Client: Here are the target and the starting nanobody, each numbered sequentially along its chain rather than by an antibody scheme.

Target, a CerR family C-terminal domain-containing protein from Enterobacterales: REPLAPTEAYPLIHRQVIAPMHERLCRLLSAATGIDEHATRLVLHTHALIGEVLSFRVARETIRRQAGWQEIGESEAAQIAAVLSEHIEILVIGLRQRHGA

Starting nanobody: QVQLVESGGGLVQPGGSLRLSCAASGITIDPYIMGWYRQAPGKQRELVARSLSDRVIDYADSVKGRFTISRDNDKSTVYLQMNSLKPEDTAVYYCNIDGFDFAGLEPVDSWGQGTQVTVSS

How does the binder sit?

Consultant: It lies against target helices. In CDR1, I33 rests on the target's L28. In CDR2, R50 hydrogen-bonds to the target's A31 backbone, S53 to its E89, and D58 pairs with its R96. CDR3 sets F100, F102 and L105 against the target's M21, V53, R57 and L84, while D98 and D109 form salt bridges with its R24. All structures and outcomes here are computed, not measured.

Client: What happens with P31F in CDR1 and V108T in CDR3?

Consultant: This design underperforms the start in silico. The binder's P31 and V108 only graze the target's S85 and R24, and the mutant has no reliable placement, so contacts cannot explain the decline.

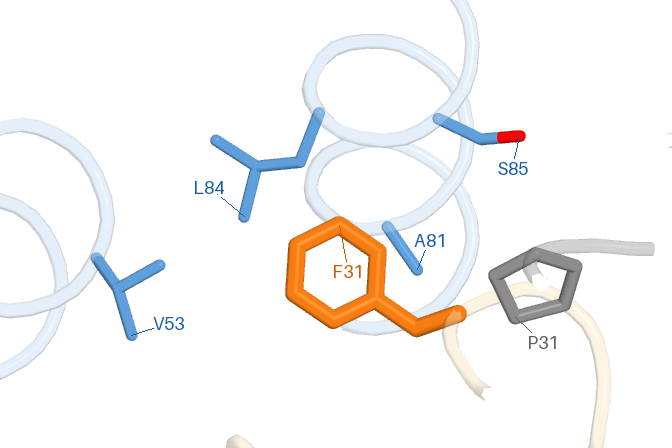
P31F near target V53, A81, L84 and S85, with the old side chain gray, the new one orange and target residues blue, as in all close-ups. Throughout, dashed lines are the polar contacts of just the one model drawn; the text counts only contacts that most of the models share.

Client: And D30H and P31F in CDR1, with A103L and G104E in CDR3?

Consultant: Predicted affinity increases, making this the incumbent. The binder's F31 lies against the target's L25, L28 and I88, a hydrophobic patch suited to an aromatic ring. Its H30 reaches target A81, and L103 adds target A77 while keeping a backbone hydrogen bond to R57. The extra burial plausibly outweighs losing the binder's D109 salt bridge, though no single mutation can take credit.

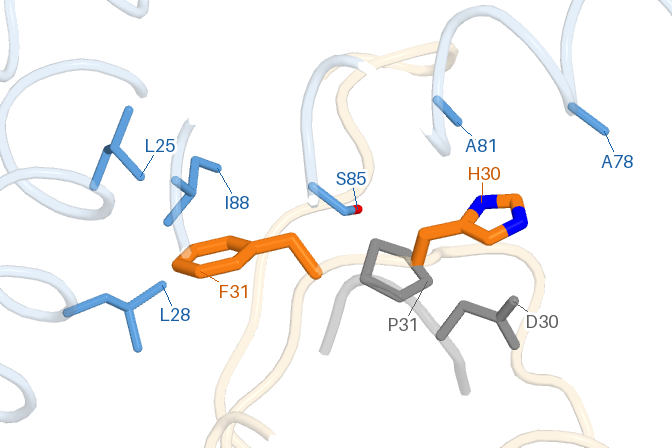
P31F and D30H beside target L25, L28, A81, S85 and I88.

Client: What about P107F in CDR3?

Consultant: It is predicted to bind better and becomes the incumbent. Proline meets only the target's R24, whereas phenylalanine spans M21, R24 and L25. The ring probably helps by covering more nonpolar surface, including the arginine's hydrocarbon stem.

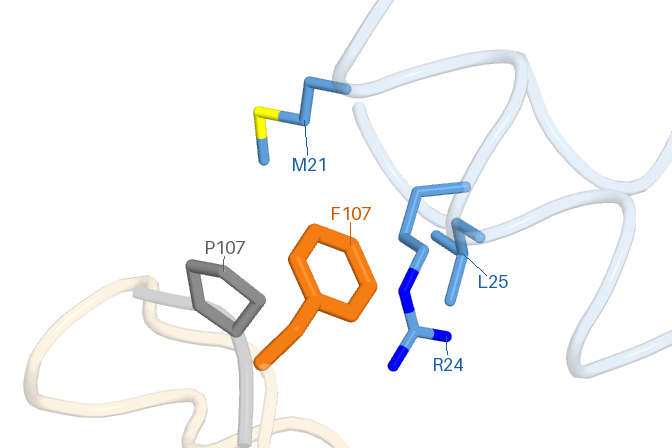
P107F against target M21, R24 and L25.

Client: How does L52Y in CDR2 fare with F102G, L103I and L105S in CDR3?

Consultant: Predicted affinity decreases sharply, and no dependable pose emerges. In the incumbent, F102 nestles among the target's V53, A81, L84, S85 and I88, and L105 leans on its R57. Glycine and serine give up that hydrophobic bulk, a plausible cause, although the other mutations may contribute.

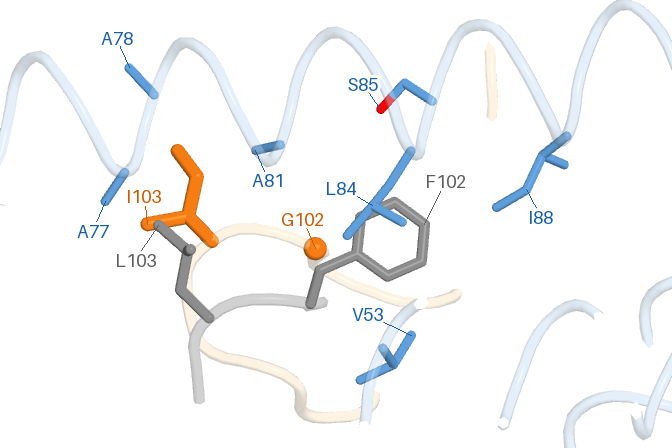
F102G and L103I near target V53, A77, A81, L84 and I88.

Client: Take R55Y and D58Y in CDR2, plus L103Q and F107K in CDR3.

Consultant: That design is predicted to bind much worse, with its placement uncertain. The binder gives up the acid that pairs with target R96 and puts polar side chains where L103 and F107 cover nonpolar surface. Lysine near target R24 could also be repelled.

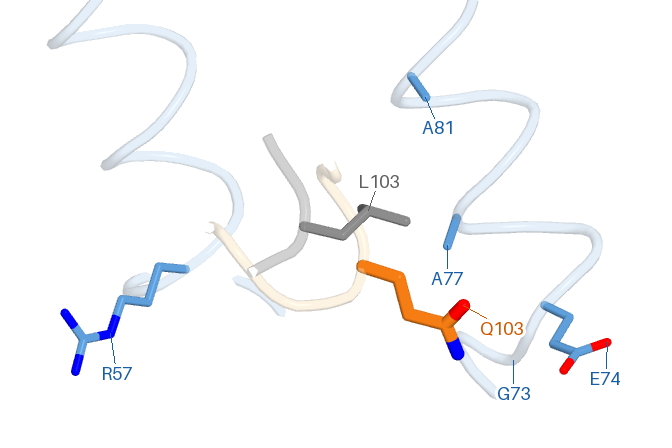
L103Q near target R57, E74, A77 and A81.

Client: Suppose we combine H30T, R55F, L103I and F107V, across all three loops?

Consultant: It underperforms badly in silico and finds no convincing pose. Valine is probably too short to span the target's M21, R24 and L25 as F107 does. However, the binder's contacts with target A81, I93 and A77 are altered too, so blame is hard to assign.

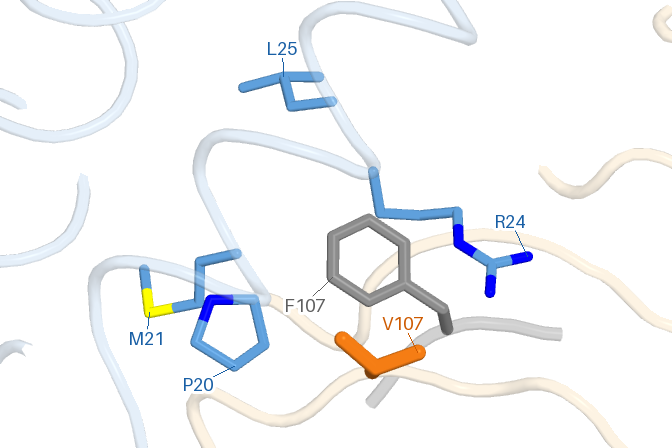
F107V beside target M21, R24 and L25.

Client: What do F31T, I57H, F107L and D109E do?

Consultant: Predicted affinity decreases steeply. The binder's T31 shifts to target A81 and L84, leaving the L28 and I88 that phenylalanine covers. Its L107 misses target L25, and H57 in CDR2 loses a backbone hydrogen bond to target R96. A salt bridge from E109 to target R24 apparently cannot compensate.

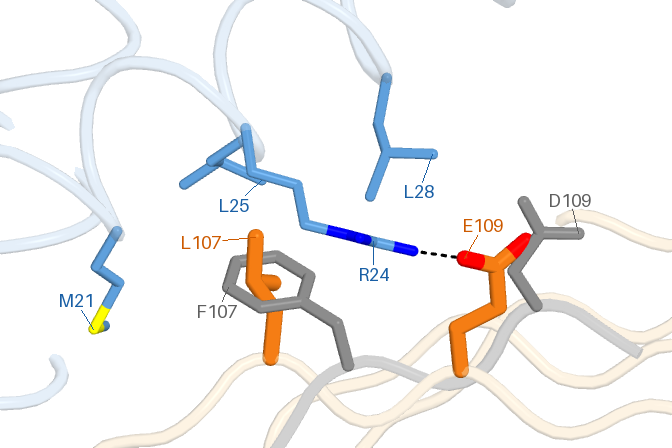
F107L and D109E near target M21, R24, L25 and L28.

Client: How about H30D in CDR1 with E104P in CDR3?

Consultant: The pair is predicted to bind far worse. The binder's H30 touches target A81 and makes a backbone hydrogen bond to S85, but aspartate holds neither. Neighbouring F31 also slides off target L28 and I88. Position 104 has little contact either way, though proline might distort the loop.

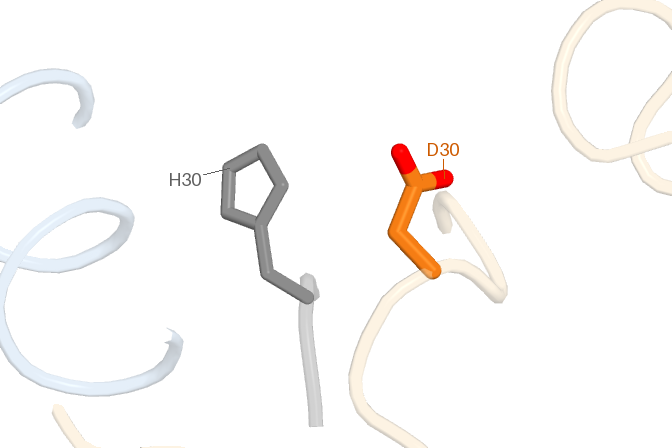
H30D, with the old binder laid onto the new pose and no target residue close enough to draw.

Client: And restoring two starting residues with F31P and L103A?

Consultant: This underperforms the incumbent in silico. The binder's P31 merely brushes target S85 instead of covering L28 and I88, and its A103 loses target A77 and R57. That suggests larger hydrophobic residues help at one or both positions.

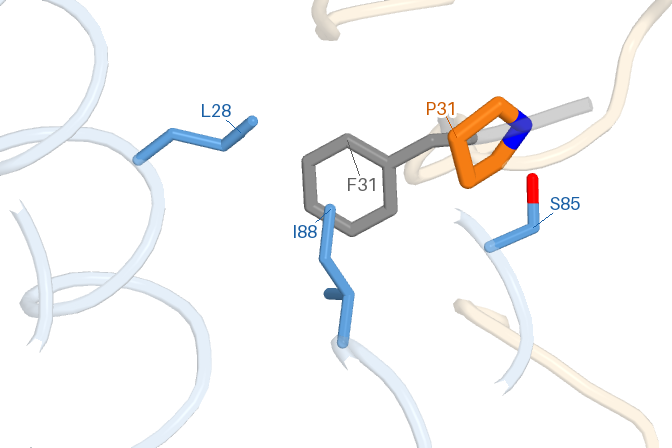
F31P near target L28, S85 and I88.

Client: What does R50I in CDR2 do alone?

Consultant: Predicted affinity decreases markedly. The binder's arginine lies against target A31 and hydrogen-bonds to its backbone, while isoleucine makes no lasting contact. The binder's I33 loses target A32 as well. Arginine's reach and polar tip probably suit this spot better than a short, branched hydrophobe.

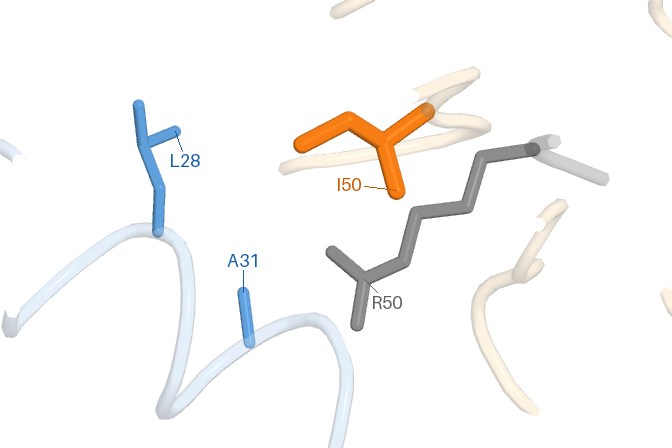
R50I beside target L28 and A31.

Client: Consider H30N, R55W, F102I and V108Y.

Consultant: Predicted affinity is essentially unchanged, so the incumbent stays. The binder's N30 keeps the backbone bond to target S85, and W55 only skims target E89 and I93. Its I102 retains target L84 and S85, while Y108 gains a backbone bond to target R24. Gains and losses may cancel.

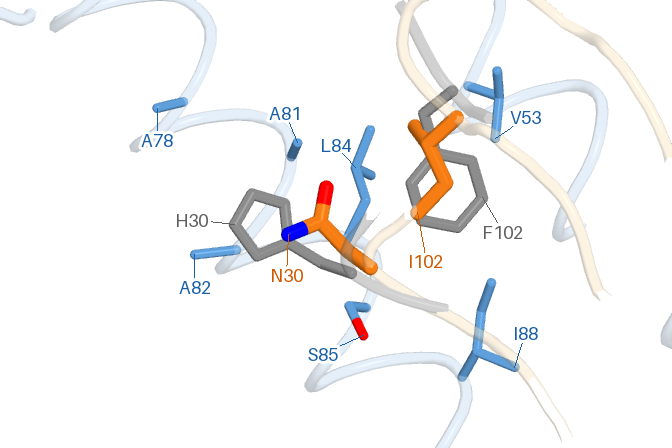
F102I and H30N near target V53, A81, L84, S85 and I88.

Client: And F102V by itself, in CDR3?

Consultant: It outperforms in silico and becomes the incumbent. Valine keeps the target's A81 and L84 but gives up V53, S85 and I88, so contacts alone don't explain the gain. Perhaps a compact side chain lets the binder settle differently, since its L52 now meets target A32 and its L105 meets target M21.

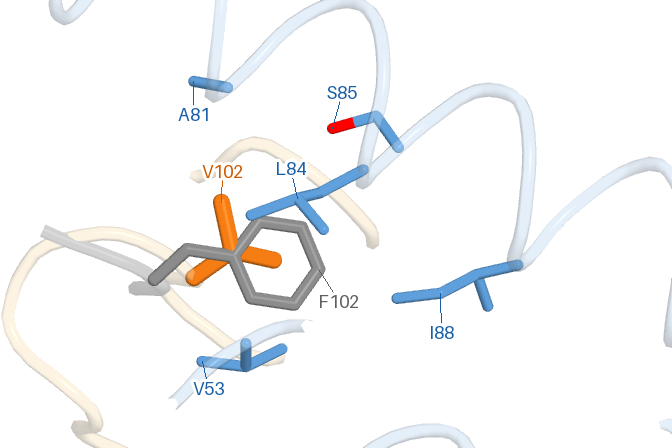
F102V among target V53, A81, L84, S85 and I88.

Client: What comes of I29L in CDR1, S53V and V56Y in CDR2, and V108T in CDR3?

Consultant: Predicted affinity increases, and all four carry forward. The binder's V53 trades serine's hydrogen bond to target E89 for nonpolar contact with V92. Its Y56 meets target I93 and R96, as valine does, but offers a broader face. L29 stays off the target, and T108 keeps a backbone bond to target R24. The CDR2 pair is the likeliest source, though neither is isolated.

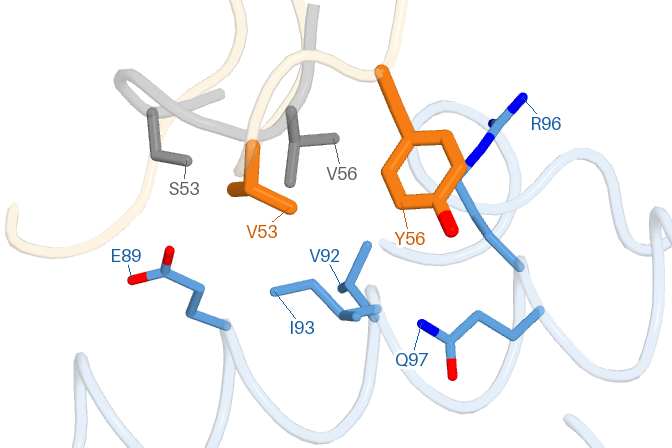
V56Y and S53V along target E89, V92, I93 and R96.

Client: How do R55P in CDR2 and D109N in CDR3 compare?

Consultant: They perform about level with the incumbent in silico and are not kept. Binder position 55 has no stable contact before or after, and 109 only grazes target R24, so neither charge appears essential.

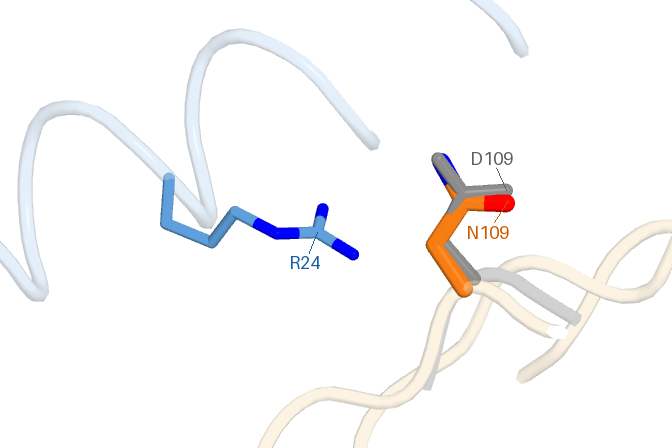
D109N beside target R24.

Client: What about F100Y and F107L, both in CDR3?

Consultant: That design is predicted to bind much worse. The binder's F100 rests on target L25, whereas Y100 scarcely reaches target V53. Its L107 keeps target M21 but loses R24 and L25. Both mutations thus pull away from that leucine, perhaps because the hydroxyl resists burial and the smaller side chain covers too little.

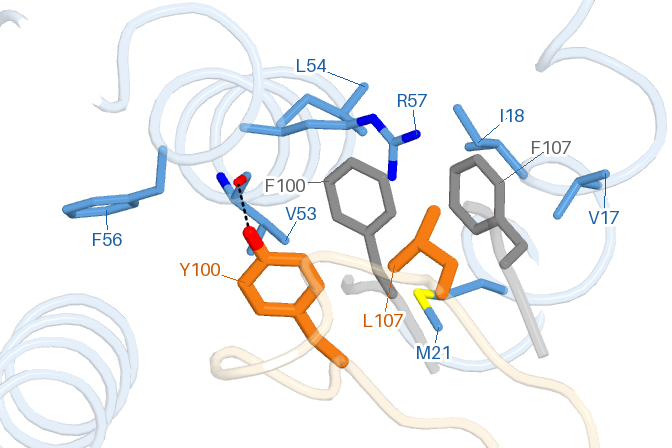
F107L and F100Y near target M21, V53, L54 and R57, with the old binder laid onto the new pose.

Client: Take L52Y and Y56W in CDR2 with V102T and L105D in CDR3.

Consultant: Predicted affinity decreases greatly, and the pose is unresolved. Larger rings may crowd the target's A32 and R96. Threonine and aspartate also bring polarity where the binder's V102 meets target A81 and L84 and its L105 meets target M21 and R57. Any of these could be responsible.

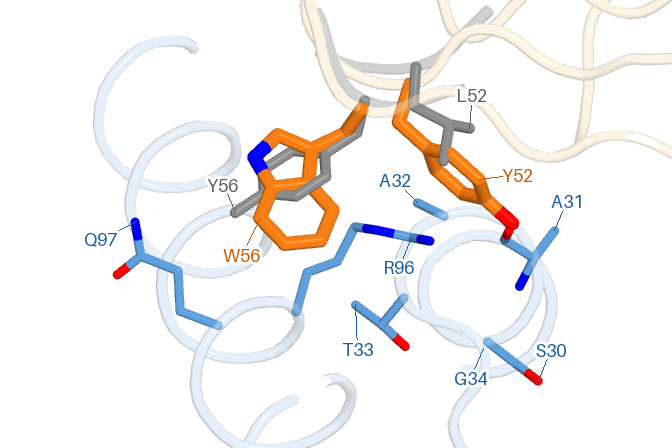
Y56W and L52Y near target A31, A32, R96 and Q97, with the variant laid onto the earlier design's pose.

Client: And L52A alone, in CDR2?

Consultant: It is predicted to bind about as well, leaving the incumbent in place. Alanine still touches target A32, and the binder's I33 joins it, although D58 loses its salt bridge to target R96. Leucine's bulk seems dispensable.

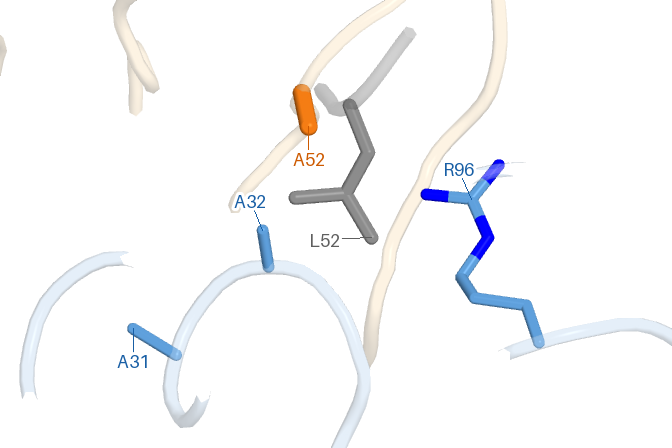
L52A beside target A31, A32 and R96.

Client: What if L52A comes with R55P?

Consultant: Together they outperform the incumbent in silico and replace it. The binder's A52 and I33 again meet target A32, and this time D58 keeps its salt bridge. P55 makes no lasting contact, so it may act by stiffening CDR2. Neither mutation helps in its earlier setting, suggesting the benefit depends on the combination.

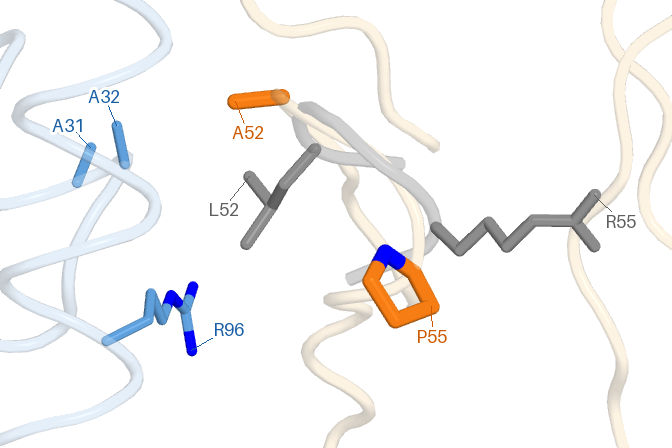
L52A and R55P near target A31, A32 and R96.

Client: What does Y56Q in CDR2 do?

Consultant: It is predicted to bind worse and is dropped. Glutamine reaches the same target residues, I93 and R96, and the binder's R50 regains its hydrogen bond to target A31. The contacts don't explain the decline, but a flat ring probably covers isoleucine and arginine better than a flexible amide.

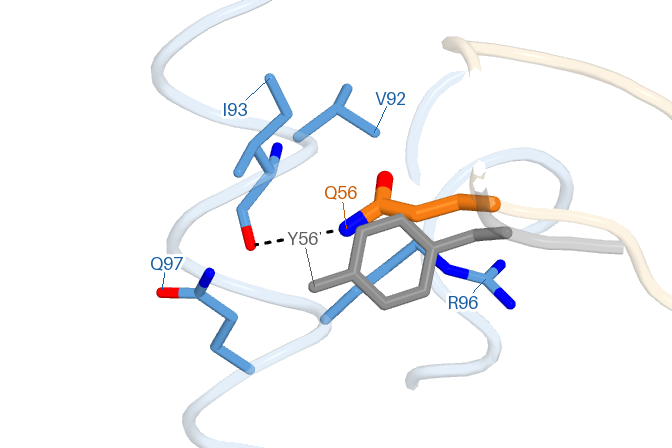
Y56Q near target V92, I93, R96 and Q97.

Client: Which design comes out best overall?

Consultant: The one completed by L52A and R55P. It also carries I29L, D30H, P31F, S53V, V56Y, F102V, A103L, G104E, P107F and V108T. It is predicted to bind far better than the start, with a confidently modelled interface.

Its sequence: QVQLVESGGGLVQPGGSLRLSCAASGITLHFYIMGWYRQAPGKQRELVARSAVDPYIDYADSVKGRFTISRDNDKSTVYLQMNSLKPEDTAVYYCNIDGFDVLELEFTDSWGQGTQVTVSS

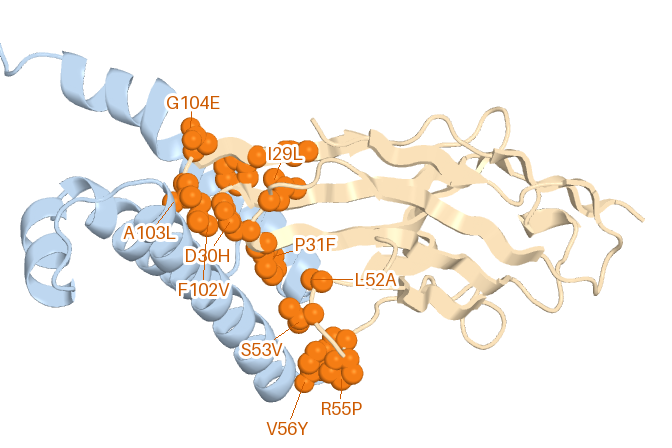
The final complex, with the target pale blue, the binder pale orange and side chains that differ from the start as orange spheres.

Client: So what does this target want from a binder?

Consultant: The predictions favor well-fitted hydrophobic coverage of its helices. Phenylalanine suits binder position 107, over target M21, R24 and L25, and position 100, on target L25. It also suits position 31 in this design, against target L28, I88 and V92. Tyrosine at 56 covers target I93 and R96. Compact side chains fit elsewhere, with valine at 102 by target A81 and L84, and alanine at 52 by target A32 when paired with proline at 55.

The binder's H30, I33, V53, L103 and L105 extend the contact surface, while its D58 and D98 pair with target R96 and R24. Arginine at 50 is favored beside target A31, even though its hydrogen bond comes and goes.

The predictions argue against isoleucine at 50 and glutamine at 56. Less certainly, because those mutations come in groups, they disfavor replacing the rings at 31, 100 and 107, or putting polar side chains at 102, 103 and 105.